The target is a Myb-like domain-containing protein from Helotiales, and the sequence used here may be just one domain of it.

Target sequence: MVGPSGGAPSVVGLEGMPAPAPRPRGPKLKFTPEDDALLVDLKENKSLTWKQIAEFFPGRSSGTLQVRYCTKLKAKTTQWTEETIQKLRTALHDYEQEKWRIVAQKVGTGFTSAACKDKARELSEL

Starting binder, an 86-residue minibinder: SREARRRHAEDVVRVARGHIRQMRRRARRLAAMPDSPRVRRLKQALINEASDIRDDLVEFRKKIPHPGITEKIRQLDELIAEVQAM

Predicted complex (target, then binder):
């Protein structure tokens, strides 16, 4: 039963969601590498709220999880290197070419990607 | 970059501030309750949570020193001592 309050239904157990972490034992709530990987996956790949993420970590608060992520985990995944910048440039270029191929397919009747791109630019310059 | 590291530290301070405020409210509620095994367990859980956050801030400070982080560590130490003395 889904209540009308400000609480969203749990996403634990839904298709595509990972299993919750085991409840930590003892007085210290140390994070394992597996806990950290789960936390990153839920935040970065599943884009869950901290309330939702806490449901995957029995015995931990959303505050502990948010502080752990912000202090230790977030920074590891945001550093741009020359290699990753070049991969971004290539991906953007490849996507732009694919975009106009798909657009031309949708327009049909023999209009080329180049023709569609040129006409689109003309229309944006009205 | 130096500005990006400063913003990161300020974000961590903001997050920590909110959780310390919440933990202080929890501590005050526990201090007003009659002693019991359940209350003692809740006090220990609060100490453990504050300690975990404190440890993460200490590790963060090693990489990005910032006076705001040092102040939050001090506030967490104060909170832990306060709950232990209850």

The site centres on a helical stretch of the target from G63 to K72, with loop residues such as S61 and K76 nearby. From the binder's first helix, H8 hydrogen-bonds to the backbone of target C70, V12 rests on C70 and T71, V15 meets Q66, and H19 lies against G63 while hydrogen-bonding to Q66. From its second helix, N48 hydrogen-bonds to the backbone of target P27, I53 covers T64 and V67, D56 forms a salt bridge with R68, and F60 sits on T71.

All structures and binding effects described here are computed, not measured. Each round changes binder residues in the parent sequence, the best design up to that point.

## Round 1

What happens when V12Q, N48L, I53L and D56Y are made together?

Prediction: The set is expected to reduce affinity sharply, and the binder cannot be placed reliably. V12Q puts a polar group against target C70 and T71, I53L reshapes the contact with V67, and N48L and D56Y remove the groups that bond to P27 and R68. Any of these could be responsible.

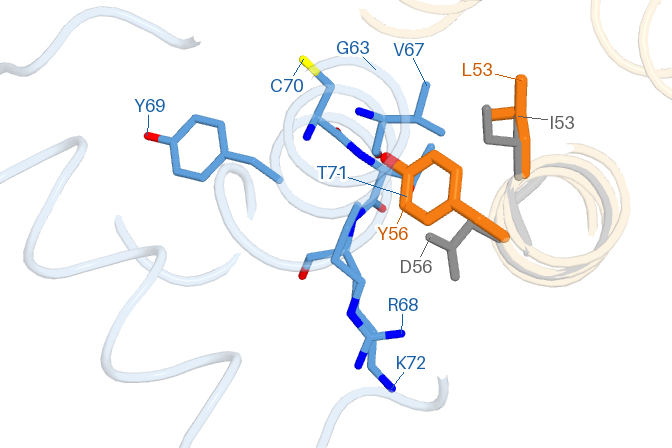
D56Y and I53L, overlaid on the earlier pose near target V67, R68 and T71, with old side chains gray, new ones orange and target residues blue. Each close-up shows one of several predicted models, with close polar atoms joined by dashes; some don't hold up in repeat predictions, and the text doesn't count them.

## Round 2

How does the binder respond to V15S, E49Y, D52E and D56G?

Prediction: Predicted binding is greatly reduced, with no dependable pose. Serine offers target Q66 less surface than V15 does, and glycine gives up the R68 salt bridge and may loosen the helix. E49 and D52, which only graze target T64, both grow larger. These effects cannot be separated.

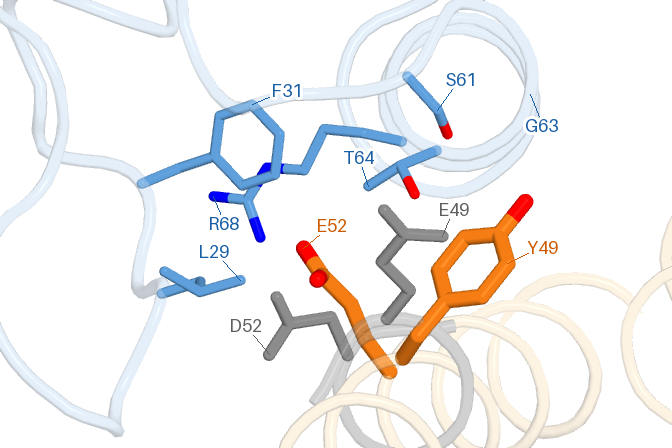
D52E and E49Y beside target L29, S61, T64 and R68.

## Round 3

What do H19E and I53L do as a pair?

Prediction: The pair is predicted to be severely damaging, leaving the pose uncertain. Glutamate brings a charge to where H19 meets target G63 and Q66, while leucine branches differently from the isoleucine covering T64 and V67. Either could spoil a close fit.

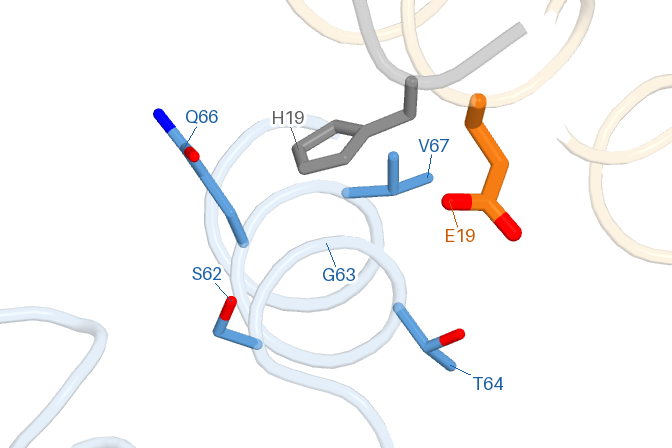
H19E near target G63, Q66 and V67.

## Round 4

What is the effect of E49L alone?

Prediction: Predicted affinity decreases, and no clear binding arrangement emerges. E49, in the second helix, only brushes target S61 and T64. Both carry hydroxyl groups, so they may suit a carboxylate better than a hydrocarbon side chain.

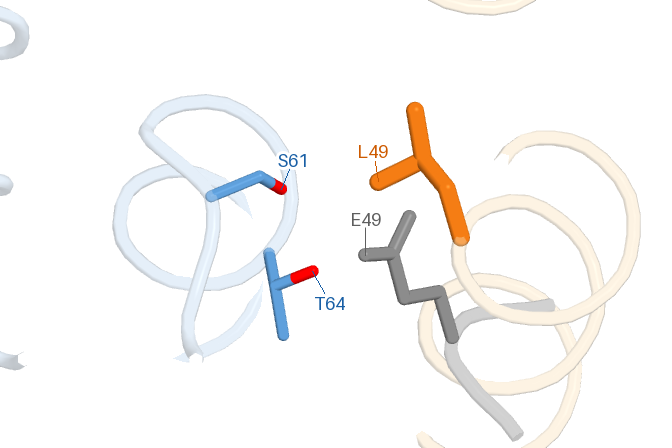
E49L next to target S61 and T64.

## Round 5

How does L57D, further along that helix, fare?

Prediction: This change is expected to reduce affinity greatly, and the pose becomes unreliable. L57 has only faint contact with target V67 and T71. Aspartate may bury a charge beside them or disturb the packing of the binder's own helices.

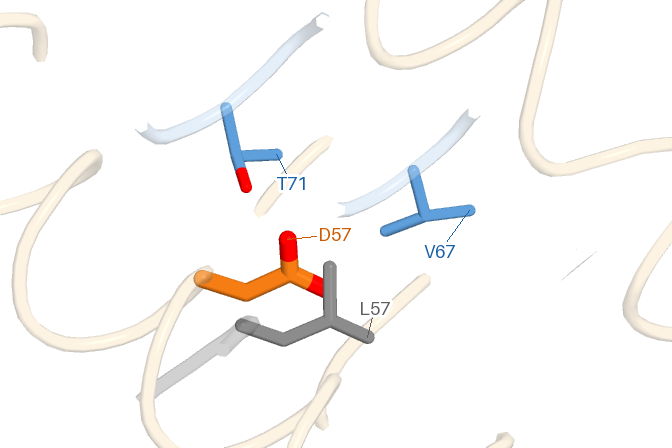
L57D with target V67 and T71.

## Round 6

What follows from H19N with D77E?

Prediction: Predicted binding is improved, and this becomes the parent sequence. N19 keeps the hydrogen bond to target Q66 but no longer leans on G63. Elsewhere, binder E49 settles against S61 and binder D56 loses its salt bridge to R68. Position 77, in the third helix, has no lasting target contact before or after. The compact amide at 19 is the likelier cause, though it is not tested alone.

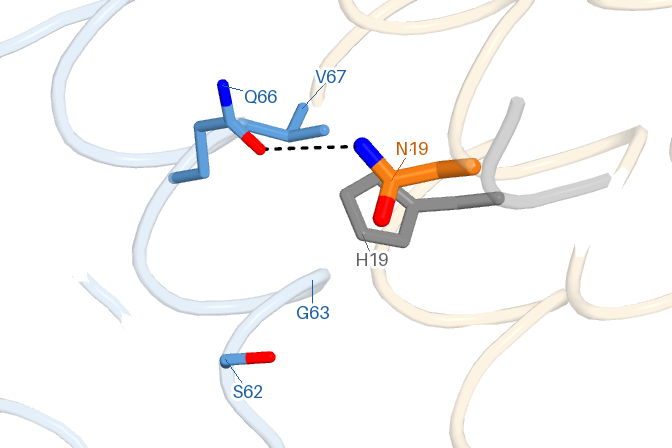
H19N among target S62, G63, Q66 and V67.

## Round 7

What does E49Q do in this parent sequence?

Prediction: The change is predicted to be damaging. E49 hydrogen-bonds to target S61 and nestles against S61 and T64, whereas glutamine retains only the hydrogen bond. The two are similar in size, which suggests that the negative charge, or the fit it allows, matters.

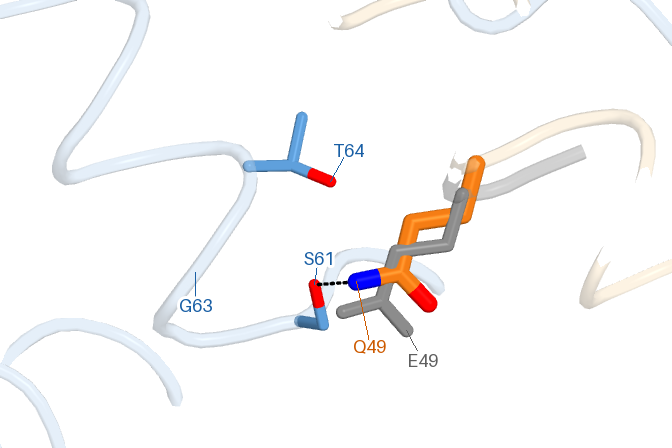
E49Q near target S61, G63 and T64.

## Round 8

How do A4V, D11N, N19Y and F60L act together?

Prediction: Predicted affinity decreases steeply, with no trustworthy pose. Tyrosine is far bulkier than the asparagine bonded to target Q66, and leucine removes the aromatic ring from T71. These are the likelier culprits, since A4 has no stable contact and D11 only skims C70 and K74.

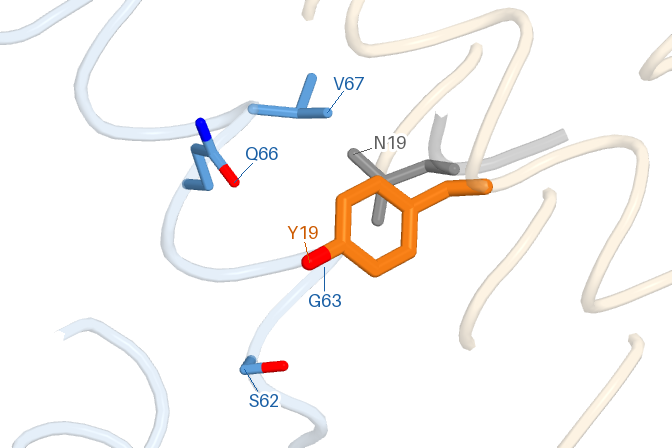
N19Y beside target G63, Q66 and V67.

## Round 9

What comes of D56L?

Prediction: It is expected to enhance affinity and is carried forward. In the parent sequence, D56 lies only loosely near target V67, R68 and T71. Leucine fits against V67 and R68, probably using the hydrocarbon part of the arginine as a nonpolar surface. The gain comes even though binder V15 loses its packing with V67, and binder E49 with T64.

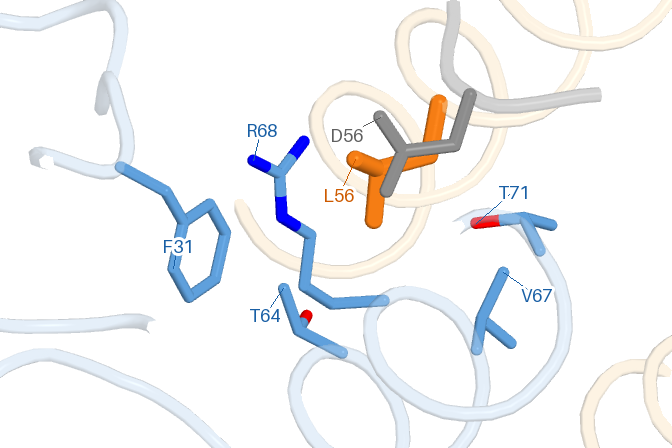
D56L with target T64, V67, R68 and T71.

## Round 10

What is the result of R5D, R24E, D52A and K63E?

Prediction: The set is predicted to be advantageous and becomes the parent sequence. Binder E63 forms a salt bridge with target K72, where the lysine had no steady partner. A52 grazes target T64 much as D52 did but loses a faint contact with L29, and positions 5 and 24 stay off the interface. The binder's more negative charge may suit this arginine- and lysine-rich target, but no single change can be credited.

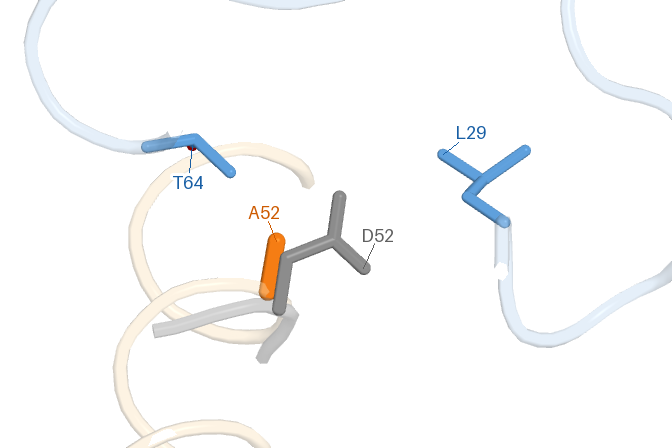
D52A near target L29 and T64.

## Round 11

How does E49L behave alongside L57M?

Prediction: Predicted binding is much reduced, and the binder's position is unresolved. Leucine at 49 cannot make the hydrogen bond to target S61, while methionine puts a more flexible chain near V67 and T71. E49L is unfavorable alone in round 4, so methionine's share is unknown.

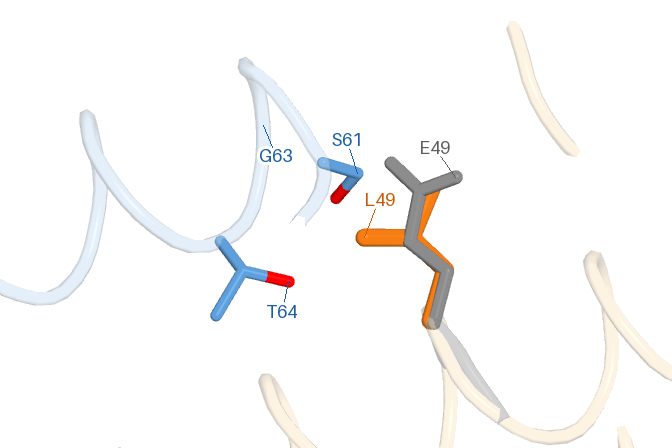
E49L, overlaid on the earlier pose by target S61, G63 and T64.

## Round 12

What about E49H?

Prediction: Histidine is expected to reduce affinity. It still lies against target S61 but loses the hydrogen bond. Together with the leucine and glutamine results, this points to a preference for the carboxylate, since neither the bond nor the packing alone matches it.

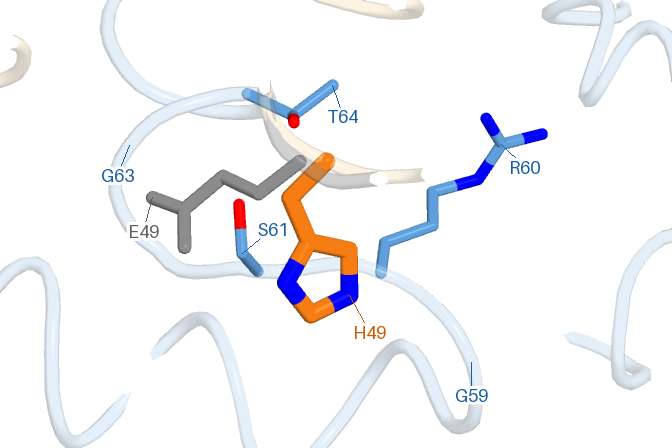
E49H near target R60, S61 and T64.

## Round 13

What does H8Q do in the first helix?

Prediction: The change is predicted to be tolerated, with no clear gain, so H8 stays. Glutamine keeps the hydrogen bond to the backbone of target C70, adds one to the backbone of T71 and rests against K76. Extra contacts need not raise predicted affinity, and either side chain appears to serve.

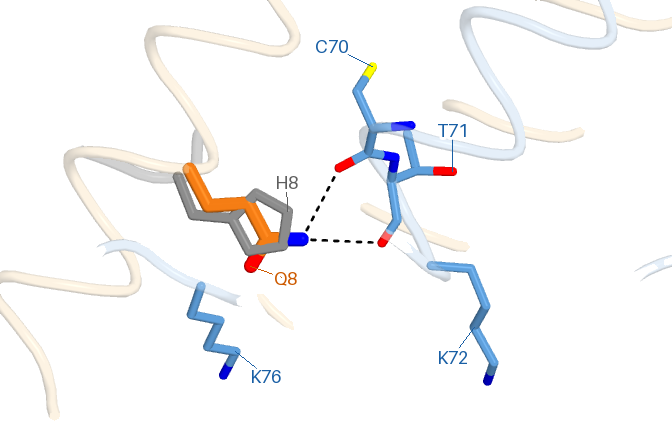
H8Q with target C70, T71, K72 and K76.

## Round 14

How does D5S compare with the parent sequence?

Prediction: Predicted binding is essentially unchanged, and D5 is retained. Neither side chain makes a persistent target contact, so a negative charge here seems dispensable.

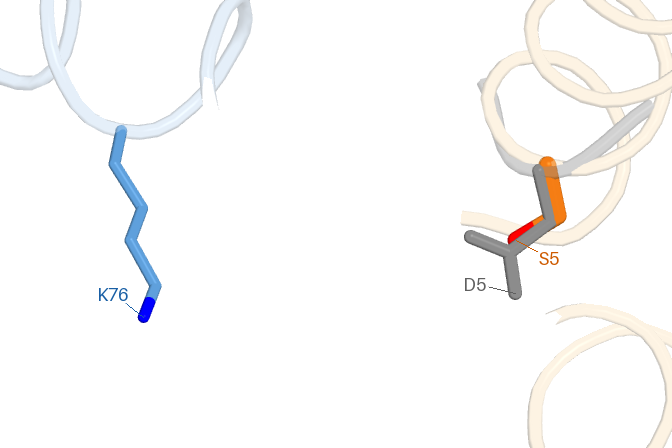
D5S shown with target K76.

## Round 15

What happens with V15F, A52M, I53V and F60R?

Prediction: The combination is predicted to be highly damaging and yields no credible pose. Larger side chains could crowd target Q66 and C70 at position 15, and T64 at position 52. Valine shortens the I53 contact with target G63, T64 and V67, and arginine replaces the ring on T71 with a positive charge. Their separate costs are unknown.

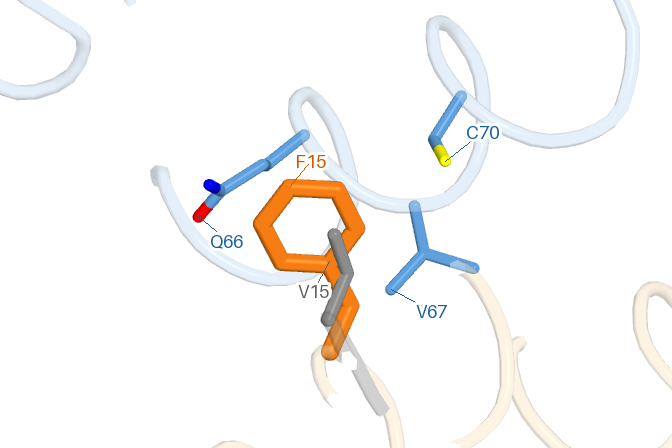
V15F beside target Q66, V67 and C70.

## Round 16

What does the reversal E63K do?

Prediction: Predicted affinity stays about level, and E63 remains. The salt bridge to target K72 gives way to neighboring positive charges at little apparent cost, perhaps because water screens them. That bridge is therefore unlikely to explain round 10 by itself.

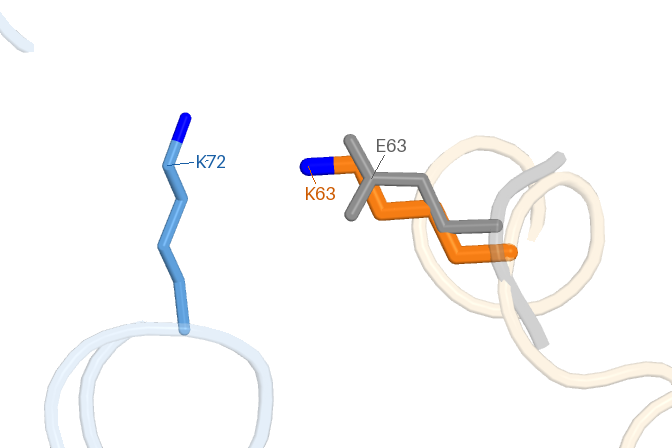
E63K next to target K72.

## Round 17

What is the effect of V15N with E49L?

Prediction: The pair is expected to reduce affinity substantially, and the pose is again in doubt. Asparagine makes the valine contact with target Q66 and C70 polar, and leucine removes the hydrogen bond to S61. Because E49L is unfavorable alone, the role of V15N is unclear.

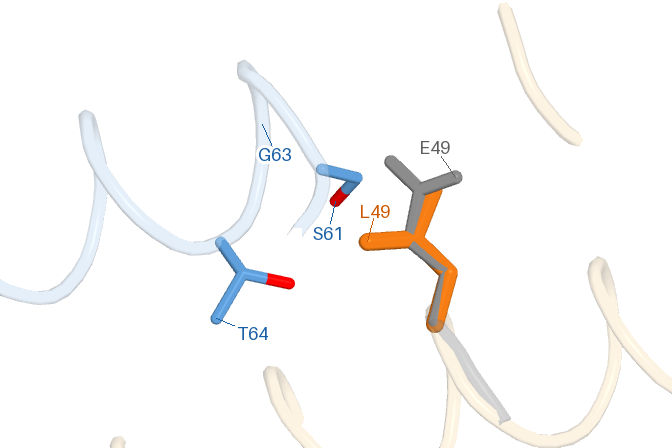
E49L, superimposed on the earlier pose near target S61, G63 and T64.

## What the target wants

The best design is the one from round 10, carrying R5D, H19N, R24E, D52A, D56L, K63E and D77E. Its predicted binding is greatly improved over the start, and its interface is modelled with confidence.

Final sequence: SREADRRHAEDVVRVARGNIRQMERRARRLAAMPDSPRVRRLKQALINEASAIRDLLVEFRKEIPHPGITEKIRQLEELIAEVQAM

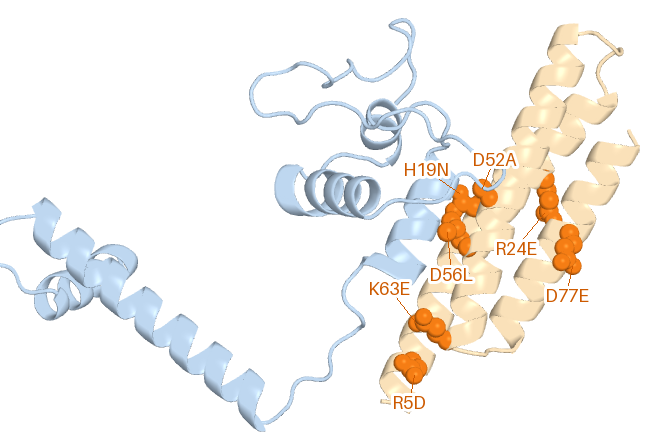
The final complex, with the target pale blue, the binder pale orange and side chains that differ from the start as orange spheres.

The predictions favor a nonpolar strip along the target helix. Binder V12 and V15 cover target Q66, C70 and T71; I53 covers G63, T64 and V67; L56 lies on V67 and R68; and F60 rests on T71. Leucine's advantage over aspartate at 56 is shown directly. The other four are changed only in groups, all unfavorable, so keeping them is prudent rather than proven.

Around that strip, the predictions favor glutamate at binder position 49 for target S61, a small amide at 19 for target Q66, and histidine or glutamine at 8 for the backbone of target C70. Positions 5 and 63 appear permissive.

The clearest things to avoid are aspartate at 57 and leucine, glutamine or histidine at 49. Both positions make only light contact in the starting design, yet these replacements are predicted to weaken binding.